Designing an antibody Fv against a Pediococcus claussenii DUF4828 protein

The antibody covers a surface made mostly of loops on the DUF4828 domain-containing protein from Pediococcus claussenii. It spans a proline-rich stretch with two neighbouring phenylalanines, a short loop bearing an arginine, the edges of nearby strands and the C-terminal tail. All structures and binding outcomes here are computational predictions, not measurements.

Target sequence: MHIISIEGVLHMVWRRISLNKLFSENRTEEAPEPVSPFFYAGTWVYQDNSTNRKHQFEIQPNYDVYLDKQLIKTQVESVTPSRLILIDNFGFKIVIRTNGRSPISIFDEANDETYAIIDSL

Starting Fv: VH: EVQLVESGGGLVQPDGSLRLSCAVSGYSITSYVYWNWIRQAPGKGLEWVASVDSEGDADYNPSVKGRITISRDDSKNTFYLQMNSLRAEDTAVYYCARDAYGQPPGILIVWGQGTLVTVSS VL: DIQLTQSPSSLSASVGDRVTITCRASQSISNVGVNYLNWYQQKPGKAPKLLIYAASYLQSGVPSRFSGSGSGTDFTLTISSLQPEDFATYYCQQYRKNRLTFGQGTKVEIK

Predicted starting complex, target first:
């Protein structure tokens, strides 16, 4: 379900996806290029220190997200080199932050918890 | 137009030291990309040497085992390769390269023209 | 480290021929539908030039006669109709994690 207005954030997400299909790096210093759908893709391992359980957070190129191989229904709110913001069916954010090259943490607003990414598969 | 220009190559005695520079124009070195050194011995293939990210974190080829340090000077829009304890096998053309913005690290899209380092007694 | 082995090491072909170069990785370099393999062209005395990224995506400005395919451990670069300017050495390169490795190269000579 899309929570984003068509003239607002949905247009921003759509434009980022369209620019990523070009995969062009021949631009000058004027503007940053959009983030490729491959940028966040991967299987990211974090540990919930309150339970000592490890979890696998899988992000696919289409931004489908799986937690421990179970699909989490989300919508993309924002994609930048520094973070990916997803909105779940209840309106809570899931924020994946990067160091500019790869994911390093996951913030789960519903639980008010930030998890460090400790490995990737 | 993004340009990378290597300098600092030349003839050096075994066990000597040399600092290579990669001057970047048309693009900010503080951008969310990797900055890389790749070398090619005469008549041989390509070998990755080192990379540094936007936060100054570096990765090295194990073959250079602490003899080589990559660094950056954001005020000069330049990154460096400090090479110590040089050996004959370090003789190569050294290229600097930038990876692709908004992609997983390791897509080397912009290259300098190279600088030759010759290690001989 | 992930080793990449290219085949053949060299080849000679005529203008107009279809040329195929293979790259085999010592372990899978695919994950979540992403293939972490690039192809580069290098002409004598010049820096390498990116042709293909993510196994099959053509870099901007690269002629459409170049294409890439494969997944897992086996990858292919194809030149559908060889041109005189395609005389070069071709390298595959993996970027599955933070240690980049290159194939040993394939030299393509035009008859």
């Amino acid at each position: 379900m899309h929570i984003i207005s068509i003239e607002g954030v949905l247009h921003m997400v759509w434009r980022r996806i369209s620019l990523n299909k070009l995969f062009s790096e021949n631009r000058t210093e004027e503007a940053p290029e959009p983030v490729s759908p491959f940028f966040y893709a991967g299987t990211w391992v974090y540990q919930d220190n309150s339970t000592n359980r490890k979890h696998q957070f899988e992000i696919q190129p289409n931004y489908d997200v799986y937690l421990d191989k179970q699909l989490i229904k989300t919508q993309v709110e924002s994609v930048t080199p520094s973070r990916l913001i997803l909105i779940d069916n209840f309106g809570f954010k899931i924020v994946i932050r990067t160091n500019g090259r790869s994911p390093i943490s996951i913030f789960d607003e519903a639980n008010d918890e930030t998890y460090a990414i400790i490995d990737s598969l | 137009e993004v340009q990378l220009v290597e300098s600092g190559g030349g003839l050096v005695q075994p066990d000597g030291s040399l600092r290579l520079s990669c001057a970047v124009s048309g693009y900010s070195i503080t951008s969310y990309v990797y900055w890389n050194w790749i070398r090619q011995a005469p008549g041989k293939g390509l070998e990755w040497v080192a990379s540094v990210d936007s936060e100054g974190d570096a990765d090295y080829n194990p073959s250079v085992k602490g003899r080589i340090t990559i660094s950056r000077d954001d005020s000069k829009n330049t990154f460096y390769l400090q090479m110590n304890s040089l050996r004959a096998e370090d003789t190569a053309v050294y290229y600097c390269a930038r990876d692709a913005y908004g992609q997983p690290p390791g897509i080397l899209i912009v290259w300098g023209q190279g600088t030759l380092v010759t290690v001989s007694s | 480290d992930i080793q990449l082995t290219q085949s053949p090491s060299s080849l000679s072909a005529s203008v107009g021929d279809r040329v195929t170069i293979t790259c085999r990785a010592s372990q899978s370099i695919s994950n979540v539908g992403v293939n972490y393999l690039n192809w580069y062209q290098q002409k004598p005395g010049k820096a390498p030039k990116l042709l293909i990224y993510a196994a099959s995506y053509l870099q901007s400005g690269v002629p459409s006669r170049f294409s890439g395919s494969g997944s897992g451990t086996d990858f292919t670069l194809t030149i559908s109709s060889l041109q005189p300017e395609d005389f070069a050495t071709y390298y595959c390169q993996q970027y599955r994690k933070n240690r980049l490795t290159f194939g040993q190269g394939t030299k393509v000579e035009i008859k």

Numbering runs sequentially along each chain rather than following an antibody scheme. Each candidate is built on and compared with the baseline, the best design so far.

1. Heavy-chain Y32L/G102E makes predicted affinity much lower. In the baseline, heavy-chain Y32 lies against target P81 and G100, while heavy-chain G102 makes a backbone-to-backbone hydrogen bond with target S36. Losing the ring or the glycine's flexibility could matter, but the candidate has no reliable pose to examine.

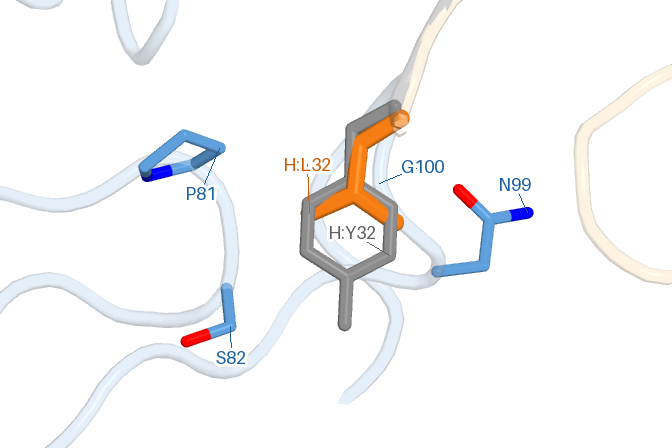
Heavy-chain Y32L is overlaid on the baseline pose near target P81, S82, N99 and G100, with the old side chain gray, the new one orange and target residues blue. Dashes in these pictures mark polar contacts in a single prediction; the text goes by what most predictions agree on, which may be fewer bonds.

2. With heavy-chain Y32L/G102E and light-chain Y36R, predicted affinity is far lower. Light-chain Y36, in CDR-L1, only grazes target A41. An arginine there does not rescue the heavy-chain pair, and the complex again cannot be placed with confidence.

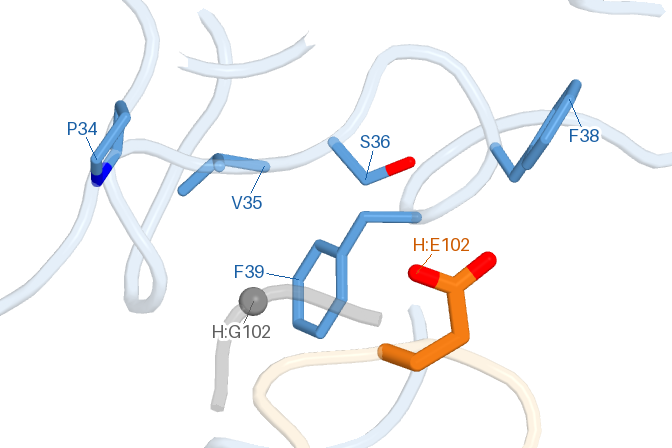
Heavy-chain G102E is overlaid on the baseline pose beside target P34, S36 and F39.

3. Heavy-chain D53N with light-chain I29V/N31D gives much lower predicted affinity. The first mutation removes the charge behind a CDR-H2 salt bridge to target R101. Light-chain N31 hydrogen-bonds to the backbone of target L121, whereas light-chain I29 has no lasting contact. No dependable pose emerges.

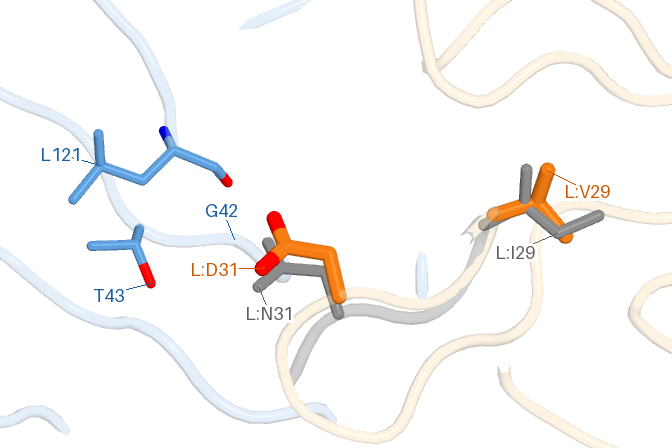
Light-chain I29V/N31D is overlaid on the baseline pose near target G42, T43 and L121.

4. For heavy-chain D53N with light-chain N31D, predicted affinity is also far lower. The pose remains uncertain, so the previous loss did not require light-chain I29V. Neutralising a partner of target R101 is a plausible cause, though the two mutations are not separated.

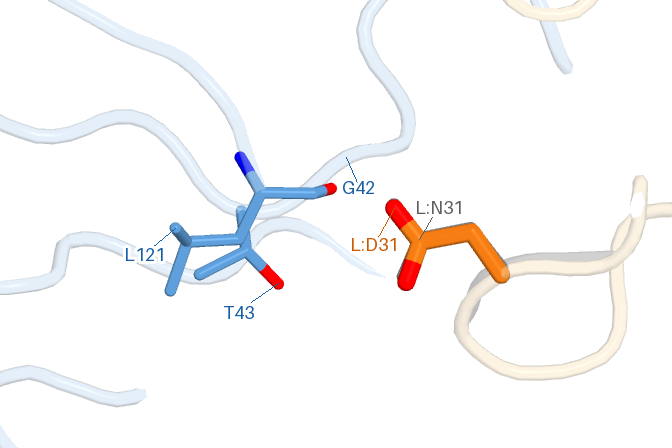
Light-chain N31D is overlaid on the baseline pose with target G42, T43 and L121.

5. Heavy-chain A100R with light-chain Y53F leaves predicted affinity much lower. Neither original residue, one in CDR-H3 and one in the framework, touches the target consistently. With no trustworthy new pose, the contacts do not explain the loss.

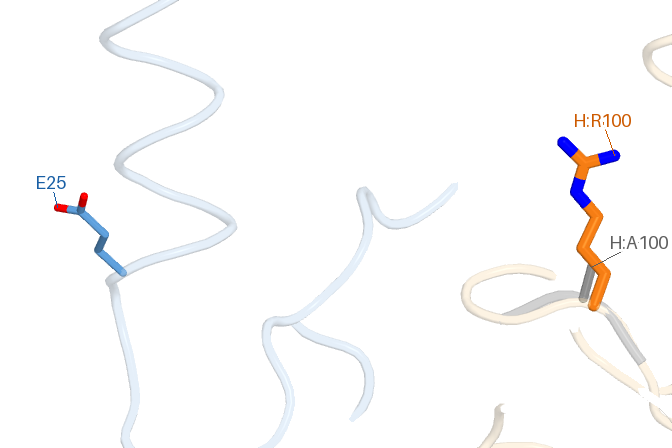
Heavy-chain A100R is shown with target E25.

6. Combining heavy-chain Q103E/P104N with light-chain V32A makes predicted affinity far lower. In the baseline, heavy-chain Q103 hydrogen-bonds to target S36, heavy-chain P104 rests on target F38 and F39, and light-chain V32 covers target A41, G42 and E58. The mutations remove nonpolar surface and a proline's rigidity, which may be why no convincing pose forms.

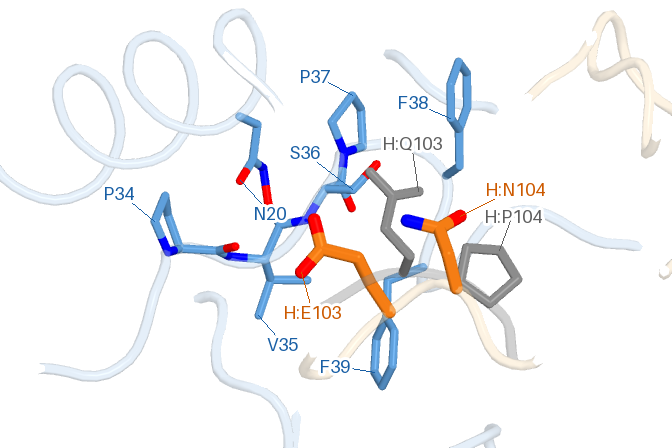
Heavy-chain Q103E/P104N is overlaid on the baseline pose near target S36, F38 and F39.

7. Under heavy-chain P104F and light-chain V34I, predicted affinity is much lower. Both original residues pack against target F38, and both replacements are larger. Crowding around that ring is possible, but the pose is too uncertain to confirm it.

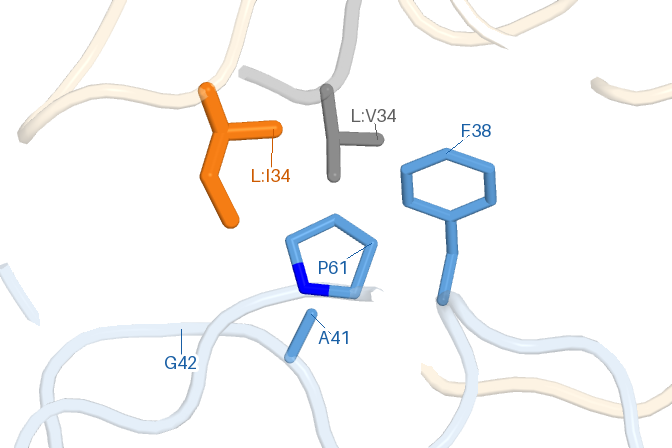
Light-chain V34I is shown with target F38, A41, G42 and P61.

8. Heavy-chain Y34F/A100G leaves predicted affinity essentially unchanged. Heavy-chain F34 keeps the tyrosine's packing on target R101 but loses its hydrogen bond, and heavy-chain position 100 still makes no sustained contact. The pose shifts, and the hydroxyl appears dispensable in this setting. The starting design remains the baseline.

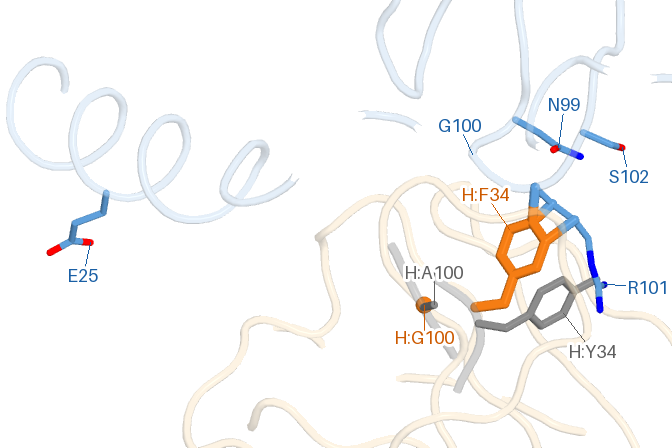
Heavy-chain Y34F/A100G is shown with target N99, G100 and R101.

9. With light-chain N31D/Y36R, predicted affinity is much higher. Light-chain D31 leaves target L121 to pack on target G42 and hydrogen-bond with both the side chain and backbone of target T43. Light-chain R36 replaces a glancing touch with a hydrogen bond to the backbone of target A41. As the pose shifts, light-chain V32 reaches target Q60, light-chain V34 meets target P61, and light-chain K97 forms a salt bridge with target D119.

A carboxylate accepts hydrogen bonds well and an arginine donates them, so the pair probably suits this exposed strand edge. Each appeared earlier in unfavourable combinations, and neither can take sole credit. Both enter the baseline.

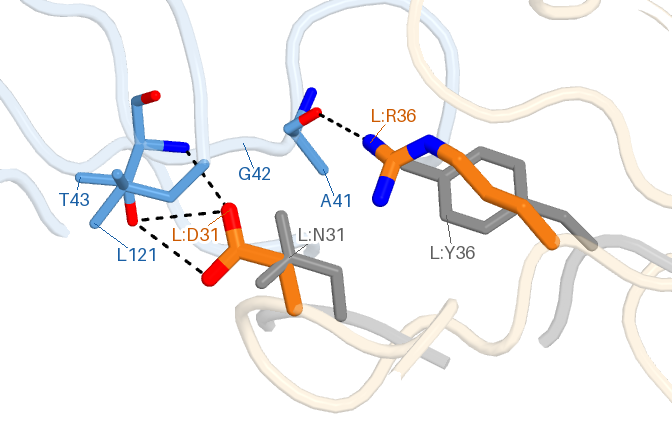
Light-chain N31D/Y36R is shown with target A41, G42, T43 and L121.

10. Heavy-chain Y32L/D99E with light-chain I29V gives higher predicted affinity. Heavy-chain Y32 had come to touch only target G100; in the shifted pose, the leucine also contacts target P81, S82 and N99. Heavy-chain D99 had no stable contact, but glutamate, one methylene longer, packs on target R101 and forms a salt bridge with it. Light-chain V29 stays off the interface.

Heavy-chain Y34 and S51 gain hydrogen bonds to target N99 and R101, respectively, while some packing on target S36, F39 and Q60 is lost. A closer fit around the arginine loop likely outweighs those losses. All three mutations carry forward.

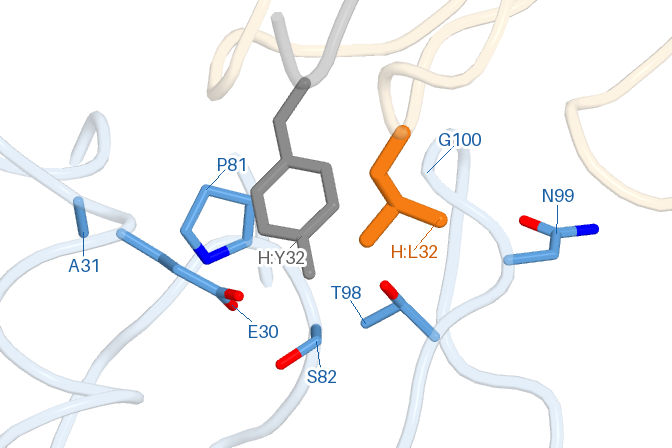
Heavy-chain Y32L is shown with target P81, S82, N99 and G100.

11. For heavy-chain E99Q with light-chain R36K/S60D, predicted affinity is far lower. Neutral heavy-chain Q99 trades the salt bridge for a hydrogen bond to the backbone of target G100. Light-chain K36 loses the bond to target A41 and merely brushes target L121, while light-chain position 60 stays out of contact. Heavy-chain D53 picks up target N99 and a salt bridge to target R101, evidently without compensating. The baseline stands.

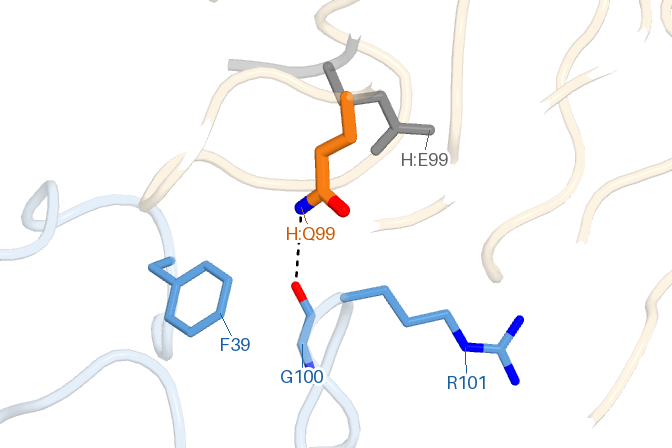
Heavy-chain E99Q is shown with target F39, G100 and R101.

12. Heavy-chain L32N/Y34D/P105W makes predicted affinity much lower. Heavy-chain N32 retains only target G100 of the leucine's patch, and heavy-chain W105 packs on target R101 as the proline did. Heavy-chain D34 gives up target N99 and forms a salt bridge with R101, while heavy-chain E99 loses its own. Moving the acid and thinning the surrounding packing seems a poor exchange, and none of the mutations is kept.

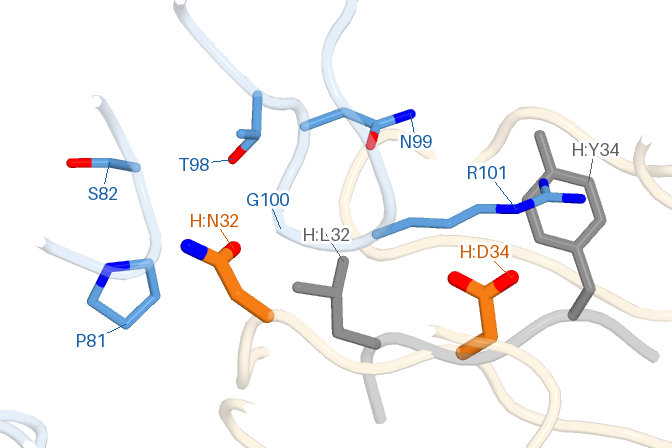
Heavy-chain L32N/Y34D is shown with target P81, S82, N99, G100 and R101.

13. With heavy-chain L32Y and light-chain Y57R, predicted affinity is lower. The restored tyrosine covers the leucine's patch and adds packing and a hydrogen bond to the backbone of target T98. Light-chain R57 still lies against target F38. These contacts do not explain the drop, although an arginine may be a poorer partner for that phenyl ring than a tyrosine. The baseline is retained.

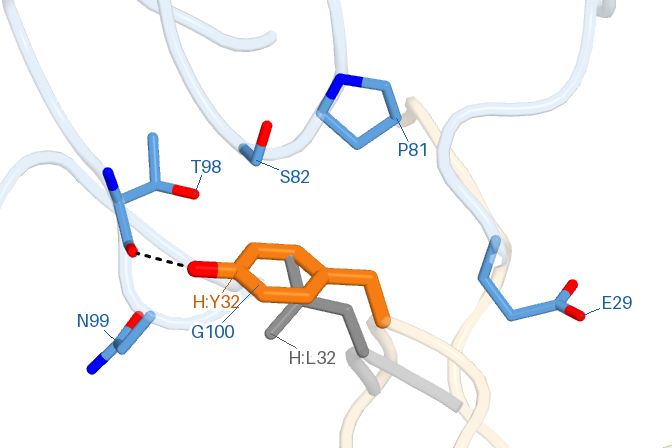
Heavy-chain L32Y is shown with target P81, S82, T98, N99 and G100.

14. Heavy-chain E99D/P104Y yields far lower predicted affinity. The shorter aspartate no longer engages target R101, and heavy-chain Y104 contacts target W44 instead of F38. Heavy-chain L32 also loses target S82 and N99. The acid's reach and the proline's compact shape may both matter, so far as a paired change can show. Neither mutation carries forward.

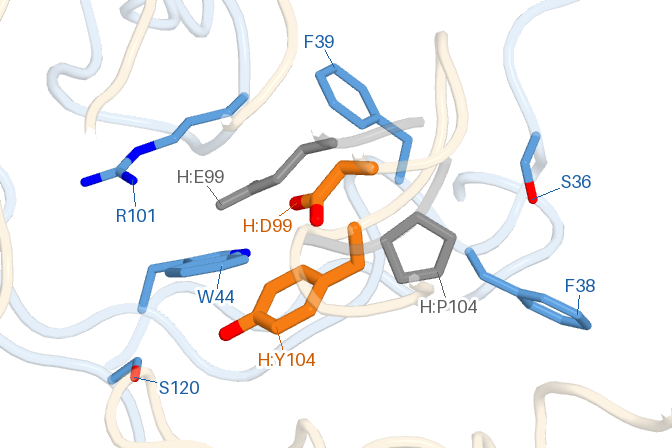
Heavy-chain E99D/P104Y is shown with target F38, F39, W44 and R101.

15. With heavy-chain G102E/I107T, predicted affinity is higher. Heavy-chain E102 only skims target E33, P34 and S36, and neither residue at heavy-chain position 107 holds a contact. The glycine's backbone hydrogen bond to target S36 passes to heavy-chain Y101, which also gains packing on target V35. Heavy-chain E99 loses packing on target R101 but keeps its salt bridge.

The benefit may therefore come indirectly, from a reseated CDR-H3. Heavy-chain Y32L/G102E was strongly unfavourable in the starting design, so its effect depends on the surrounding residues. Both new mutations are kept.

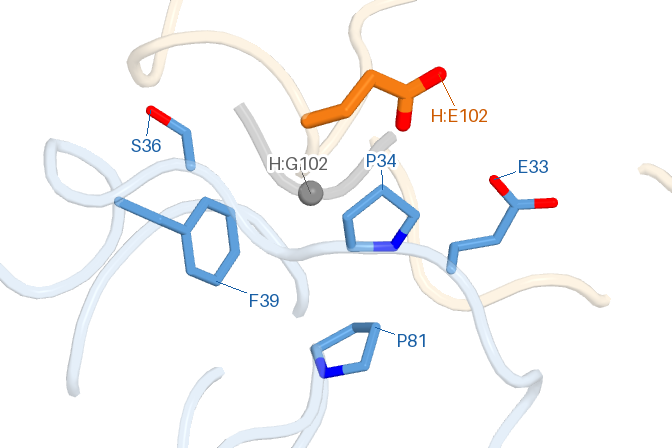
Heavy-chain G102E is shown with target E33, P34, S36, F39 and P81.

Candidate 15 is the best design overall, with a confidently modelled interface and much higher predicted affinity than the start. It carries heavy-chain Y32L/D99E/G102E/I107T and light-chain I29V/N31D/Y36R.

Final Fv: VH: EVQLVESGGGLVQPDGSLRLSCAVSGYSITSLVYWNWIRQAPGKGLEWVASVDSEGDADYNPSVKGRITISRDDSKNTFYLQMNSLRAEDTAVYYCAREAYEQPPGTLIVWGQGTLVTVSS VL: DIQLTQSPSSLSASVGDRVTITCRASQSVSDVGVNRLNWYQQKPGKAPKLLIYAASYLQSGVPSRFSGSGSGTDFTLTISSLQPEDFATYYCQQYRKNRLTFGQGTKVEIK

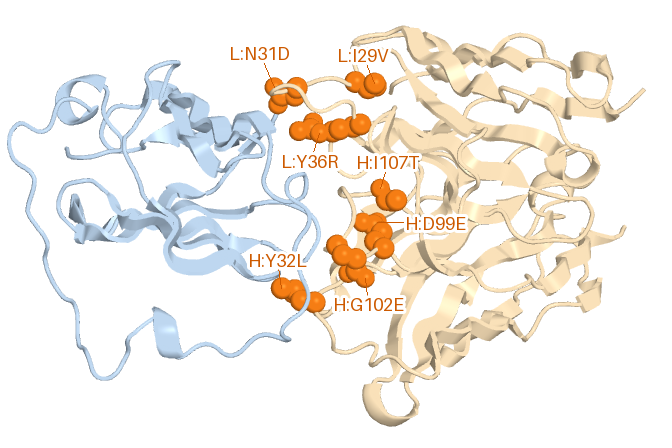
The final complex is shown with the target pale blue, the binder pale orange and side chains that differ from the start as orange spheres.

The predictions favor a binder that surrounds target R101 with acids and polar groups: heavy-chain D59 and a glutamate at heavy-chain 99 for salt bridges, with heavy-chain N36 and S51 for hydrogen bonds. Beside them, heavy-chain L32 and an aromatic ring at heavy-chain 34 cover the target's N99–R101 loop.

Target F38 and F39 are best served by compact nonpolar residues, heavy-chain P104 and P105 and light-chain V34, with light-chain Y53 and Y57 adding aromatic contact to F38. Heavy-chain Y101 supplies packing and a backbone bond to target S36. Along target A41–T43, the predictions favor aspartate at light-chain 31, valine at 32 and arginine at 36, while light-chain K97 pairs with target D119.

They argue against shortening or neutralising heavy-chain E99, replacing heavy-chain P104, and stripping nonpolar contact from either patch. Because every candidate combines mutations, these preferences are best read as belonging to this pose and these neighbours.